The target is a GIY-YIG nuclease family protein from Cytophagales, or possibly one domain of it. Its binding site is a mostly helical surface that mixes nonpolar and charged side chains.

Target sequence: MNRKGDRKKKPGEIEIQMEDVEIILGDDVVHLDKIINIVYCARCEVGYNSTIENYTIYLNKLDDILFVGQCAKCKNQVARYVETGENHSKAEVARHIRTIKKEFKVIKAKKL

Starting design, a 66-residue minibinder: MKFKSYEDLLEYLEKERGIKPDSKKIIYLTKYAFYMFQEYLEDIEAKDEDIEEDEEILVAIILRLQ

Co-folded model of the target and the binder:
């Protein structure tokens, strides 16, 4: 039971960093502030007006970006999806990031 | 080390491999691959004498994205 808000990585998900998000978003990185500050928190019941904090970022099986973290006001677990997988250009970048990460993981395993 | 920055890598790719840096996607992915390569080199504690071989692997990874 993950009662404290811990979340297990789902199949096909990879953990990514903010730099990866910026690359996938491209020109839409200018909207990143809105993405982080327009988050739904069911506990606060304030329509899409919460900020997500202390988040981990994932790229899911569909090449969507997922932030999982805490509501800034009440600390309840919240998540924010960005449907980058539905955008051909962004999904292509996401797939390339998967490839780069996989390739370096493979060659590192061979060297070690 | 042949590539001291991702800009060096971009110049090499254009000059030697015909990959023009004419989109933000190409530039960002090249930069990303270069930084992942630097992290890789640190993780394996690479020696200067081995880096040239690994640089060919970096180039191969980038070419596969084309």
């Amino acid at each position: 039971m993950n009662r404290k808000g811990d979340r297990k990585k789902k199949p096909g998900e990879i953990e990514i960093q903010m730099e990866d998000v910026e690359i996938i978003l491209g020109d839409d990185v200018v909207h990143l502030d809105k993405i982080i500050n327009i988050v739904y928190c069911a506990r606060c019941e304030v329509g899409y007006n919460s900020t997500i904090e202390n988040y981990t970022i994932y790229l899911n099986k569909l090449d969507d970006i997922l932030f999982v973290g805490q509501c800034a006001k009440c600390k309840n677990q919240v998540a924010r999806y960005v449907e980058t997988g539905e955008n051909h250009s962004k999904a292509e970048v996401a797939r390339h990031i998967r490839t780069i990460k996989k390739e370096f993981k493979v060659i590192k395993a061979k060297k070690l | 080390m042949k590539f001291k920055s991702y800009e060096d890598l971009l110049e090499y790719l254009e000059k030697e491999r015909g990959i023009k840096p004419d989109s933000k996607k190409i530039i960002y992915l090249t930069k990303y691959a270069f930084y992942m390569f630097q992290e890789y080199l640190e993780d394996i504690e690479a020696k200067d004498e081995d880096i040239e071989e690994d640089e060919e692997i970096l180039v191969a990874i980038i070419l596969r994205l084309q």

The binder's second and third helices lie against target residues Asp20, Ile23 and Asp27 and the stretch from Glu92 to Leu112. Every structure and binding effect here is computed, not measured. Each trial makes replacements in the binder and is compared with the running best, initially the starting design.

Trial 1. What do p.Tyr32His and p.Ala33Glu do to binding?

Prediction: The variant is expected to be a much weaker binder. In helix 2, Tyr32 hydrogen-bonds to target Asp20 and Lys101, and both original residues touch target Ile100. No reliable pose emerges for the variant, but a shorter ring and a charge beside Ile100 are both plausible liabilities.

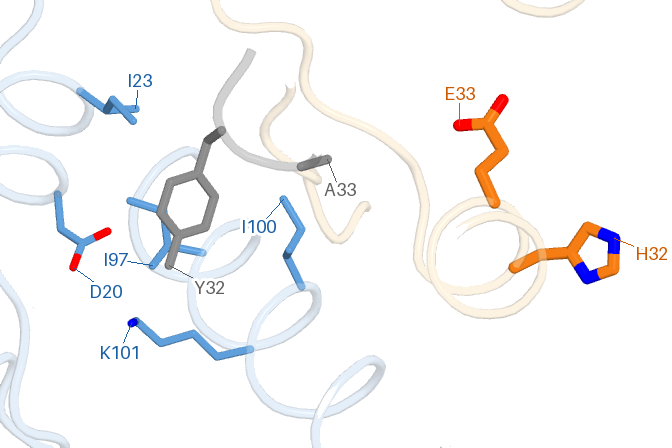
p.Tyr32His and p.Ala33Glu, overlaid on the earlier pose near target Asp20, Ile100 and Lys101, with old side chains gray, new ones orange and target residues blue. Throughout, dashed lines are the polar contacts of just the one model drawn; the text goes by what most predictions agree on, which may be fewer bonds.

Trial 2. How does p.Leu29Phe with p.Ile61Asp fare?

Prediction: It is predicted to bind far worse, and its placement is uncertain. Leu29 in helix 2 rests on target His96, and Ile61 in helix 3 on target Glu103 and Phe104. The ring may crowd the interface, or Glu103 may repel the aspartate.

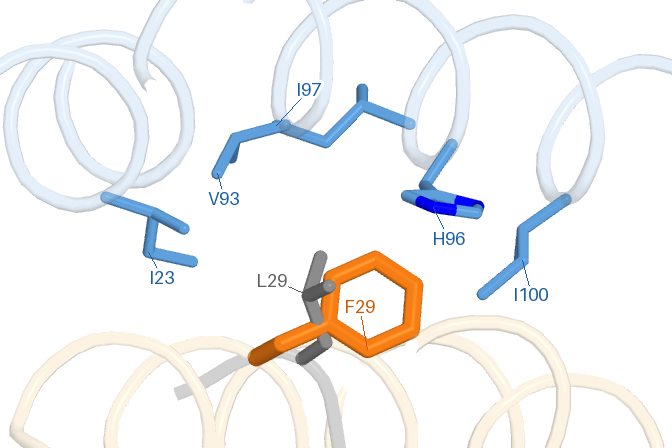
p.Leu29Phe near target Ile23, His96 and Ile97.

Trial 3. What follows from p.Arg64Lys and p.Leu65Val?

Prediction: This design is predicted to bind better and becomes the running best. Near the end of helix 3, Lys64 keeps the salt bridge to target Glu103. Val65 still touches target His96 and Ile100, but loses Thr99 and a backbone hydrogen bond to His96. Binder Lys24 and Tyr28 gain contacts around target Glu19, Asp20 and Ile23, so the pair may let the binder settle differently.

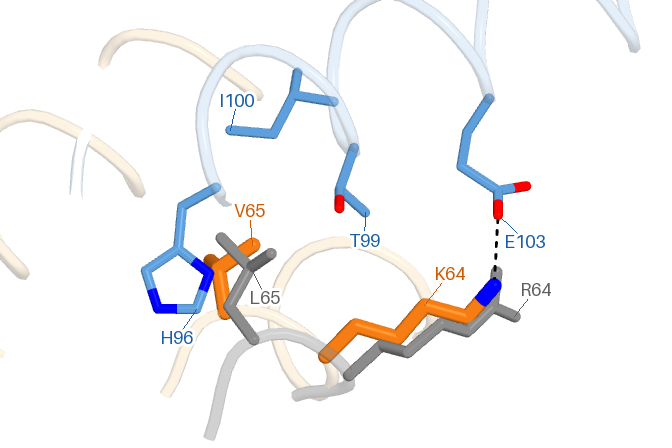
p.Arg64Lys and p.Leu65Val beside target His96, Ile100 and Glu103.

Trial 4. What happens with p.Tyr32His and p.Asp43Asn?

Prediction: A much weaker binder is expected. His32 keeps target Ile100 but loses Ile97 and Lys101. Further along helix 2, neutral Asn43 gives up the salt bridge to target Lys108 and only grazes it. Either loss could matter.

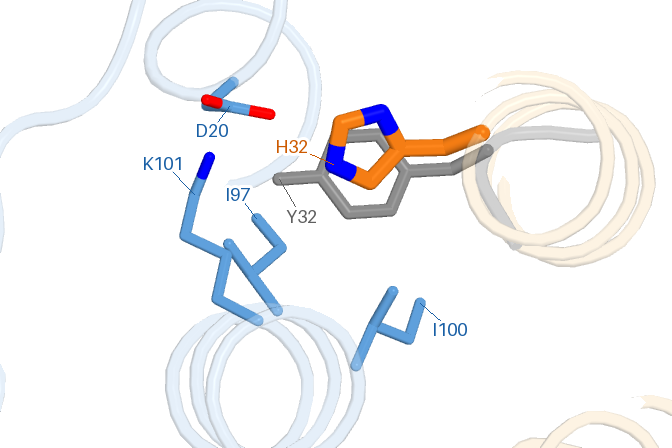
p.Tyr32His near target Ile97, Ile100 and Lys101.

Trial 5. How do p.Tyr40Phe and p.Val65Asn compare with the running best?

Prediction: The pair is predicted to bind much worse. Phe40, in helix 2, preserves tyrosine's packing against target Phe104, Ile107, Lys108 and Lys111. Asn65 trades packing on target His96 for a hydrogen bond, and its polar amide may be poorly suited to neighboring Ile100.

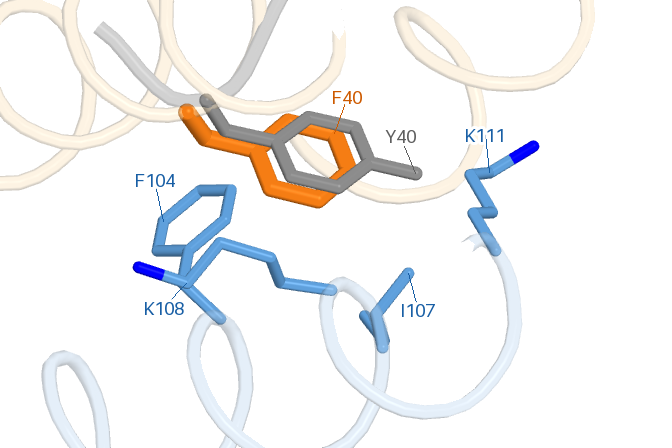
p.Tyr40Phe among target Phe104, Ile107, Lys108 and Lys111.

Trial 6. What does p.Ile61Lys do?

Prediction: It is expected to make a far weaker binder. Lys61 forms a salt bridge with target Glu103, but loses isoleucine's contact with target Phe104, while binder Lys64 loses its own bridge to Glu103. Relocating a charge pair apparently cannot replace nonpolar packing here.

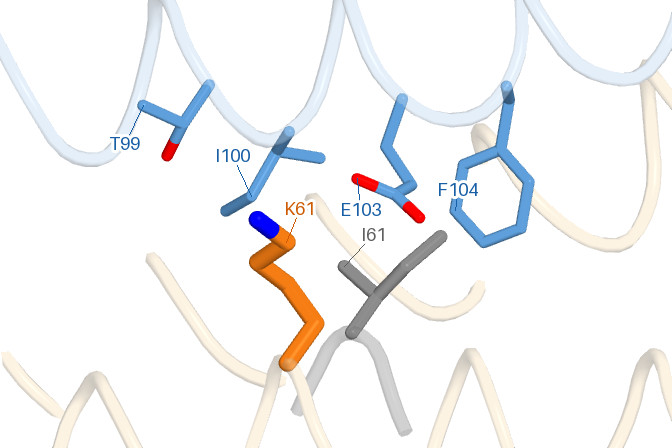
p.Ile61Lys beside target Ile100, Glu103 and Phe104.

Trial 7. What is the effect of p.Lys25Arg with p.Tyr40Lys?

Prediction: The variant is predicted to bind far worse, with no dependable pose. Lys25, early in helix 2, hydrogen-bonds to target Ser89 and touches Val93. Arginine keeps its charge, whereas Lys40 swaps a ring for a positive charge near target Lys108 and Lys111, plausibly the harsher change.

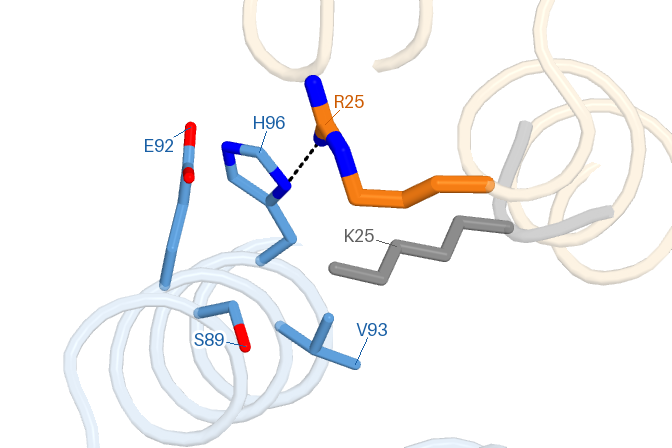
p.Lys25Arg near target Ser89, Glu92 and Val93.

Trial 8. How does the binder respond to p.Ile44Asp and p.Val65His?

Prediction: It is expected to be a much weaker binder. Ile44 in helix 2 lies against target Lys111 and Leu112, and Val65 against target His96 and Ile100. Both nonpolar side chains become polar, but without a trustworthy pose the cause stays open.

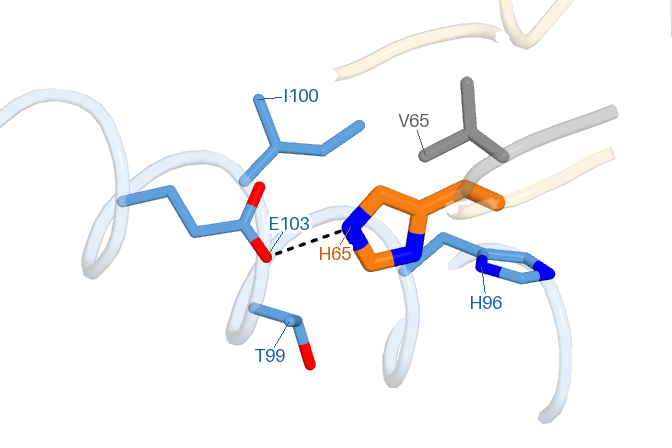
p.Val65His near target His96 and Ile100.

Trial 9. What comes of p.Tyr28Ala with p.Tyr40Phe?

Prediction: The design is predicted to bind about as well, and the running best stands. In helix 2, Ala28 gives up tyrosine's hydrogen bonds to target Asp20 and only brushes Ile23, but binder Tyr32 gains contacts with both, perhaps compensating. Phe40 again preserves its packing, which casts suspicion on Asn65 in trial 5.

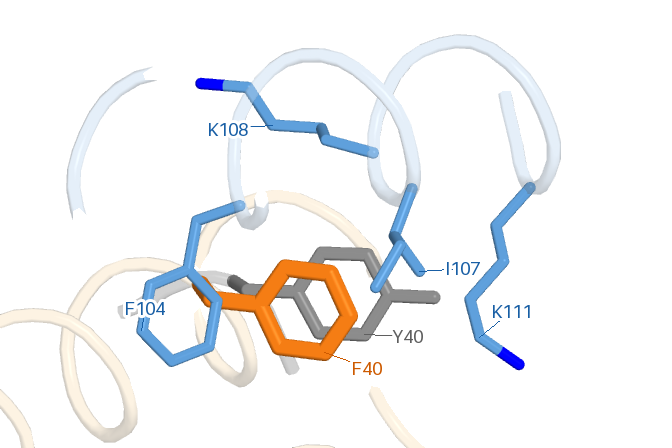
p.Tyr40Phe against target Phe104, Ile107, Lys108 and Lys111.

Trial 10. What do p.Ala33Lys and p.Phe37Trp do?

Prediction: This variant is predicted to bind much worse and cannot be placed with confidence. Ala33 and Phe37, a turn apart in helix 2, meet target Ile100 and Phe104 respectively. There may be no room for larger side chains.

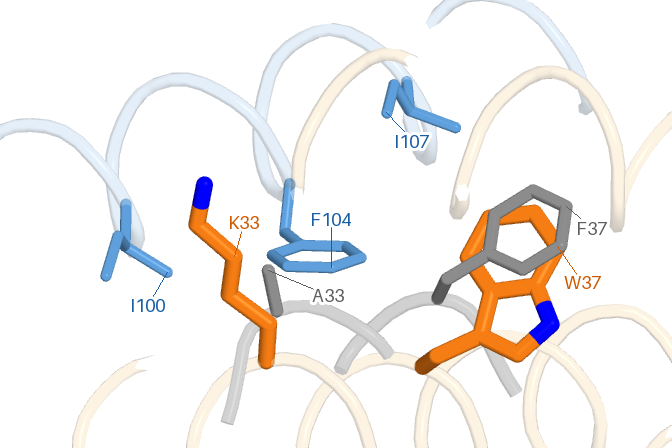
p.Ala33Lys and p.Phe37Trp near target Ile100 and Phe104.

Trial 11. How does p.Ala33Leu with p.Met36Leu fare?

Prediction: A far weaker binder is expected, again without a reliable pose. Met36 in helix 2 fits against target Ile100, Lys101 and Phe104. Both replacements are nonpolar, so shape is the likelier problem: extra bulk at 33, or branching in place of flexible methionine.

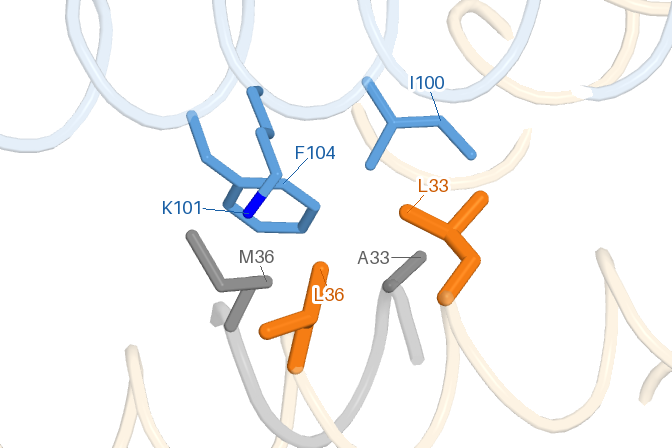
p.Ala33Leu and p.Met36Leu near target Ile100, Lys101 and Phe104.

Trial 12. What follows from p.Tyr32Arg?

Prediction: The design is expected to be a stronger binder and becomes the running best. Position 32 gives up packing on target Ile97, Ile100 and Lys101, and instead touches target Gln17 and forms a salt bridge with Asp20. That charge pair seems to outweigh having the positive Lys101 nearby.

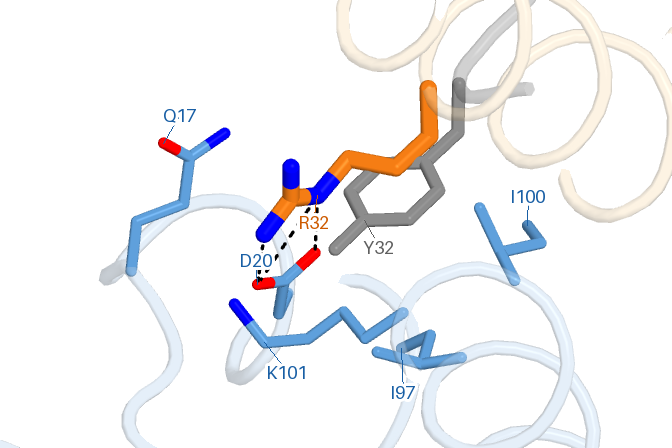
p.Tyr32Arg among target Gln17, Asp20 and Lys101.

Trial 13. What happens with p.Tyr28Ala and p.Ile57Gln?

Prediction: The pair is predicted to bind better, and both replacements join the running best. Ala28 loses target Glu19 and Asp20 but keeps Ile23, while Gln57 in helix 3 retains contact with target Ile107. Binder Leu29 now reaches target Ile23 and Ile97, and Arg32 reaches target Glu19. Removing the ring may make room for them, though neither replacement is tested alone.

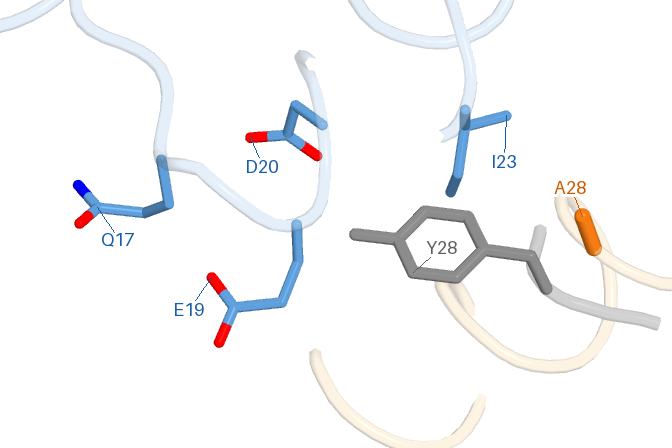
p.Tyr28Ala beside target Glu19, Asp20 and Ile23.

Trial 14. What is the effect of p.Tyr40Phe with p.Asp54Tyr?

Prediction: It is predicted to bind about equally well, so neither is kept. Phe40 holds the same contacts as tyrosine. In helix 3, Tyr54 exchanges a salt bridge to target Lys111 for packing on target Ile107, possibly an even trade.

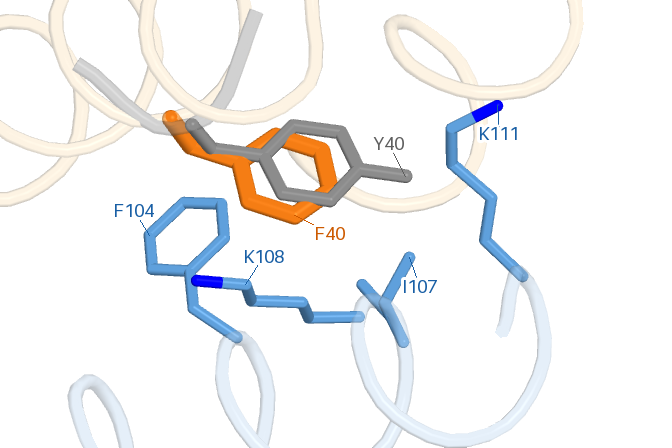
p.Tyr40Phe beside target Phe104, Ile107 and Lys108.

Trial 15. What does p.Ile44Val do?

Prediction: An equally strong binder is expected, more or less, and the running best stays. Val44 keeps target Lys111 and adds Lys108, while binder Asp50 gains a salt bridge to Lys111. This edge seems to tolerate a smaller nonpolar residue.

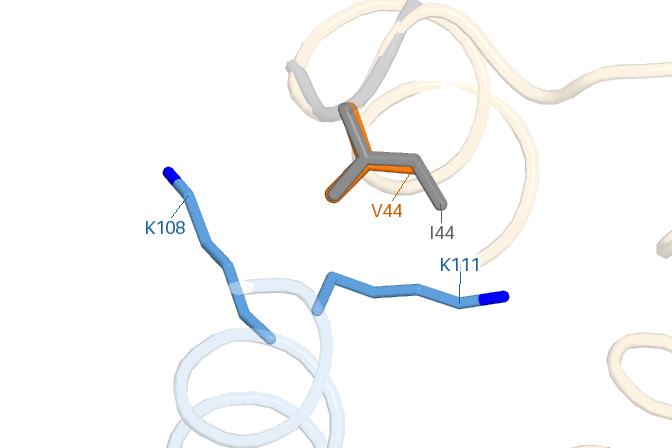
p.Ile44Val beside target Lys108 and Lys111.

Trial 16. How do p.Arg32Ala and p.Leu58Glu fare?

Prediction: The variant is predicted to bind far worse, and its pose is uncertain. Alanine cannot form arginine's salt bridge with target Asp20. Leu58 in helix 3 only grazes target Phe104, but a charge there could disturb the interface or the binder's fold.

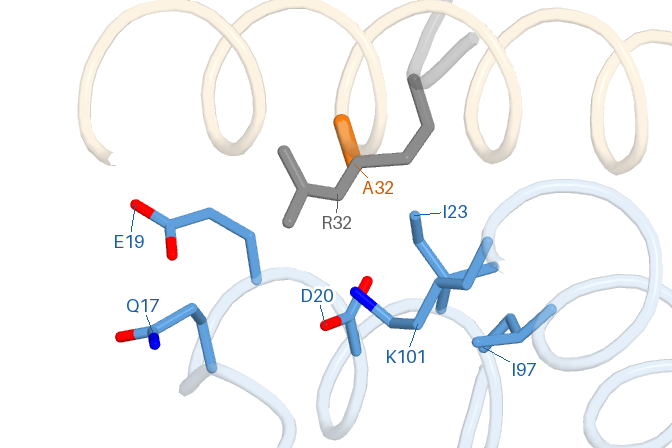
p.Arg32Ala near target Glu19, Asp20 and Ile23.

Trial 17. What comes of p.Asp50Glu with p.Asp54Tyr?

Prediction: A weaker binder is expected. Position 50, in a loop and previously without steady target contact, takes over the salt bridge to target Lys111 as Tyr54 moves onto Ile107. Binder Asp43 and Lys64 lose some packing, but the contacts do not clearly explain the decline.

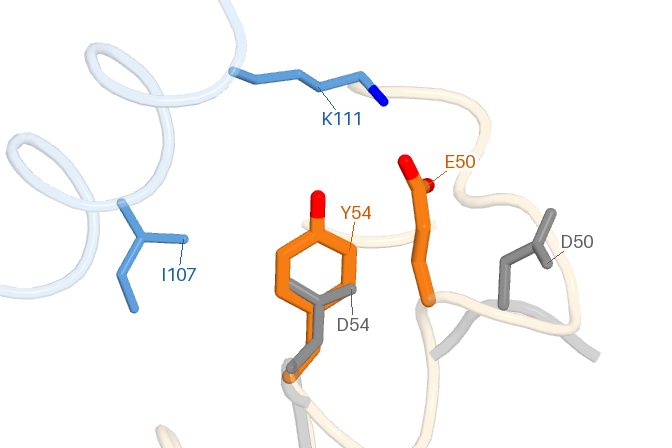
p.Asp50Glu and p.Asp54Tyr near target Ile107 and Lys111.

Trial 18. What is the effect of p.Arg32Tyr?

Prediction: The design is predicted to bind much worse. Tyr32 hydrogen-bonds to target Asp20 and Lys101 and packs broadly, yet the salt bridge disappears. Binder Ala28 loses target Ile23, and Leu29 loses Ile23 and Ile97. Arginine appears to suit both the local charge and its neighbors' packing.

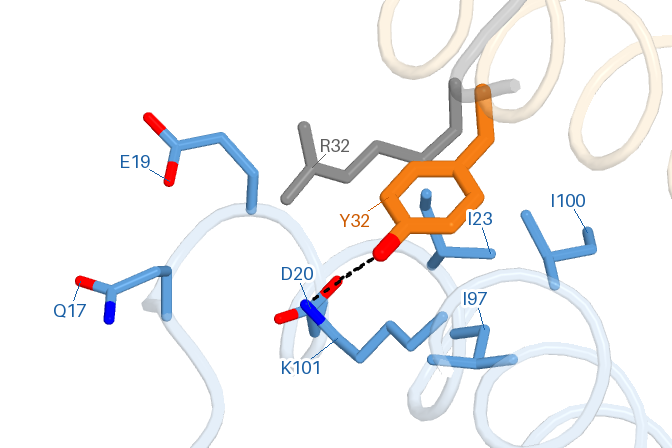
p.Arg32Tyr among target Asp20, Ile23, Ile97 and Lys101.

Trial 19. What happens with p.Ile27Leu and p.Asp43Glu?

Prediction: The pair is predicted to bind much the same and is not kept. Binder position 27, in helix 2, has no lasting target contact either way, and Glu43 preserves the salt bridge to target Lys108.

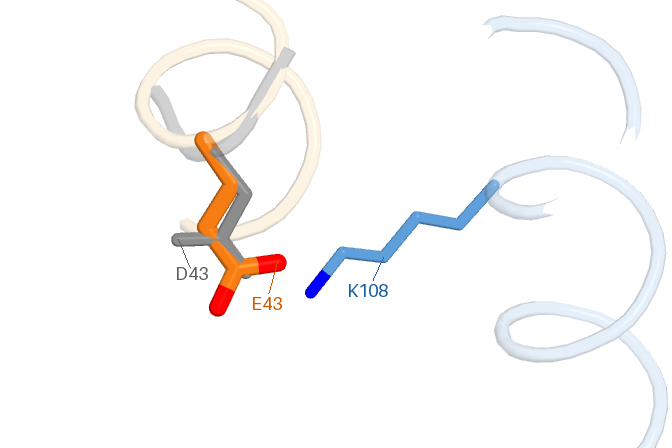
p.Asp43Glu beside target Lys108.

The overall best is the design from trial 13, carrying p.Tyr28Ala, p.Tyr32Arg, p.Ile57Gln, p.Arg64Lys and p.Leu65Val. It has a confidently modelled interface and is predicted to bind far better than the start.

Final design: MKFKSYEDLLEYLEKERGIKPDSKKIIALTKRAFYMFQEYLEDIEAKDEDIEEDEEQLVAIILKVQ

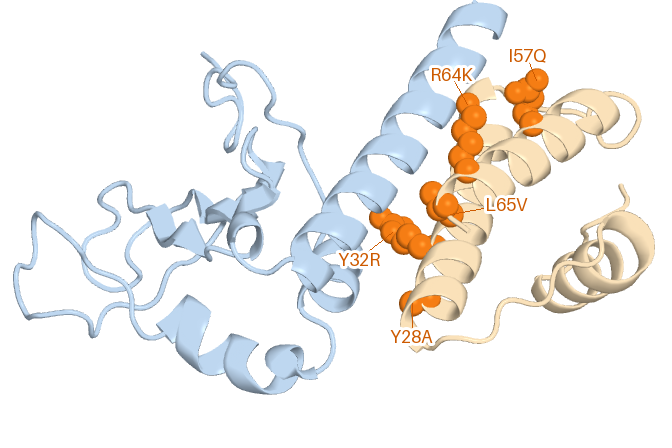
The final complex, with the target pale blue, the binder pale orange and side chains that differ from the start as orange spheres.

The predictions favor a closely fitted nonpolar center over target Ile100, Phe104 and Ile107, built from binder Ala33, Met36, Phe37, Ile61 and an aromatic ring at 40. Beside it, they favor binder Leu29 against target Ile23, His96 and Ile97, with alanine at 28 and valine at 65, although those two replacements improve the prediction only in pairs.

Around this center, the favored design pairs charges: binder Arg32 with target Asp20, the best-supported replacement, along with binder Lys25 with target Glu92, Lys64 with target Glu103, and an acid at 43 with target Lys108. Binder positions 44 and 54, near target Lys111, allow some variation.

The predictions argue against lysine at binder position 61 and tyrosine in place of Arg32. With less certainty, since the evidence comes from paired replacements, they also disfavor bulk at 33, charge in the nonpolar center, histidine or alanine at 32, and polar side chains at 65.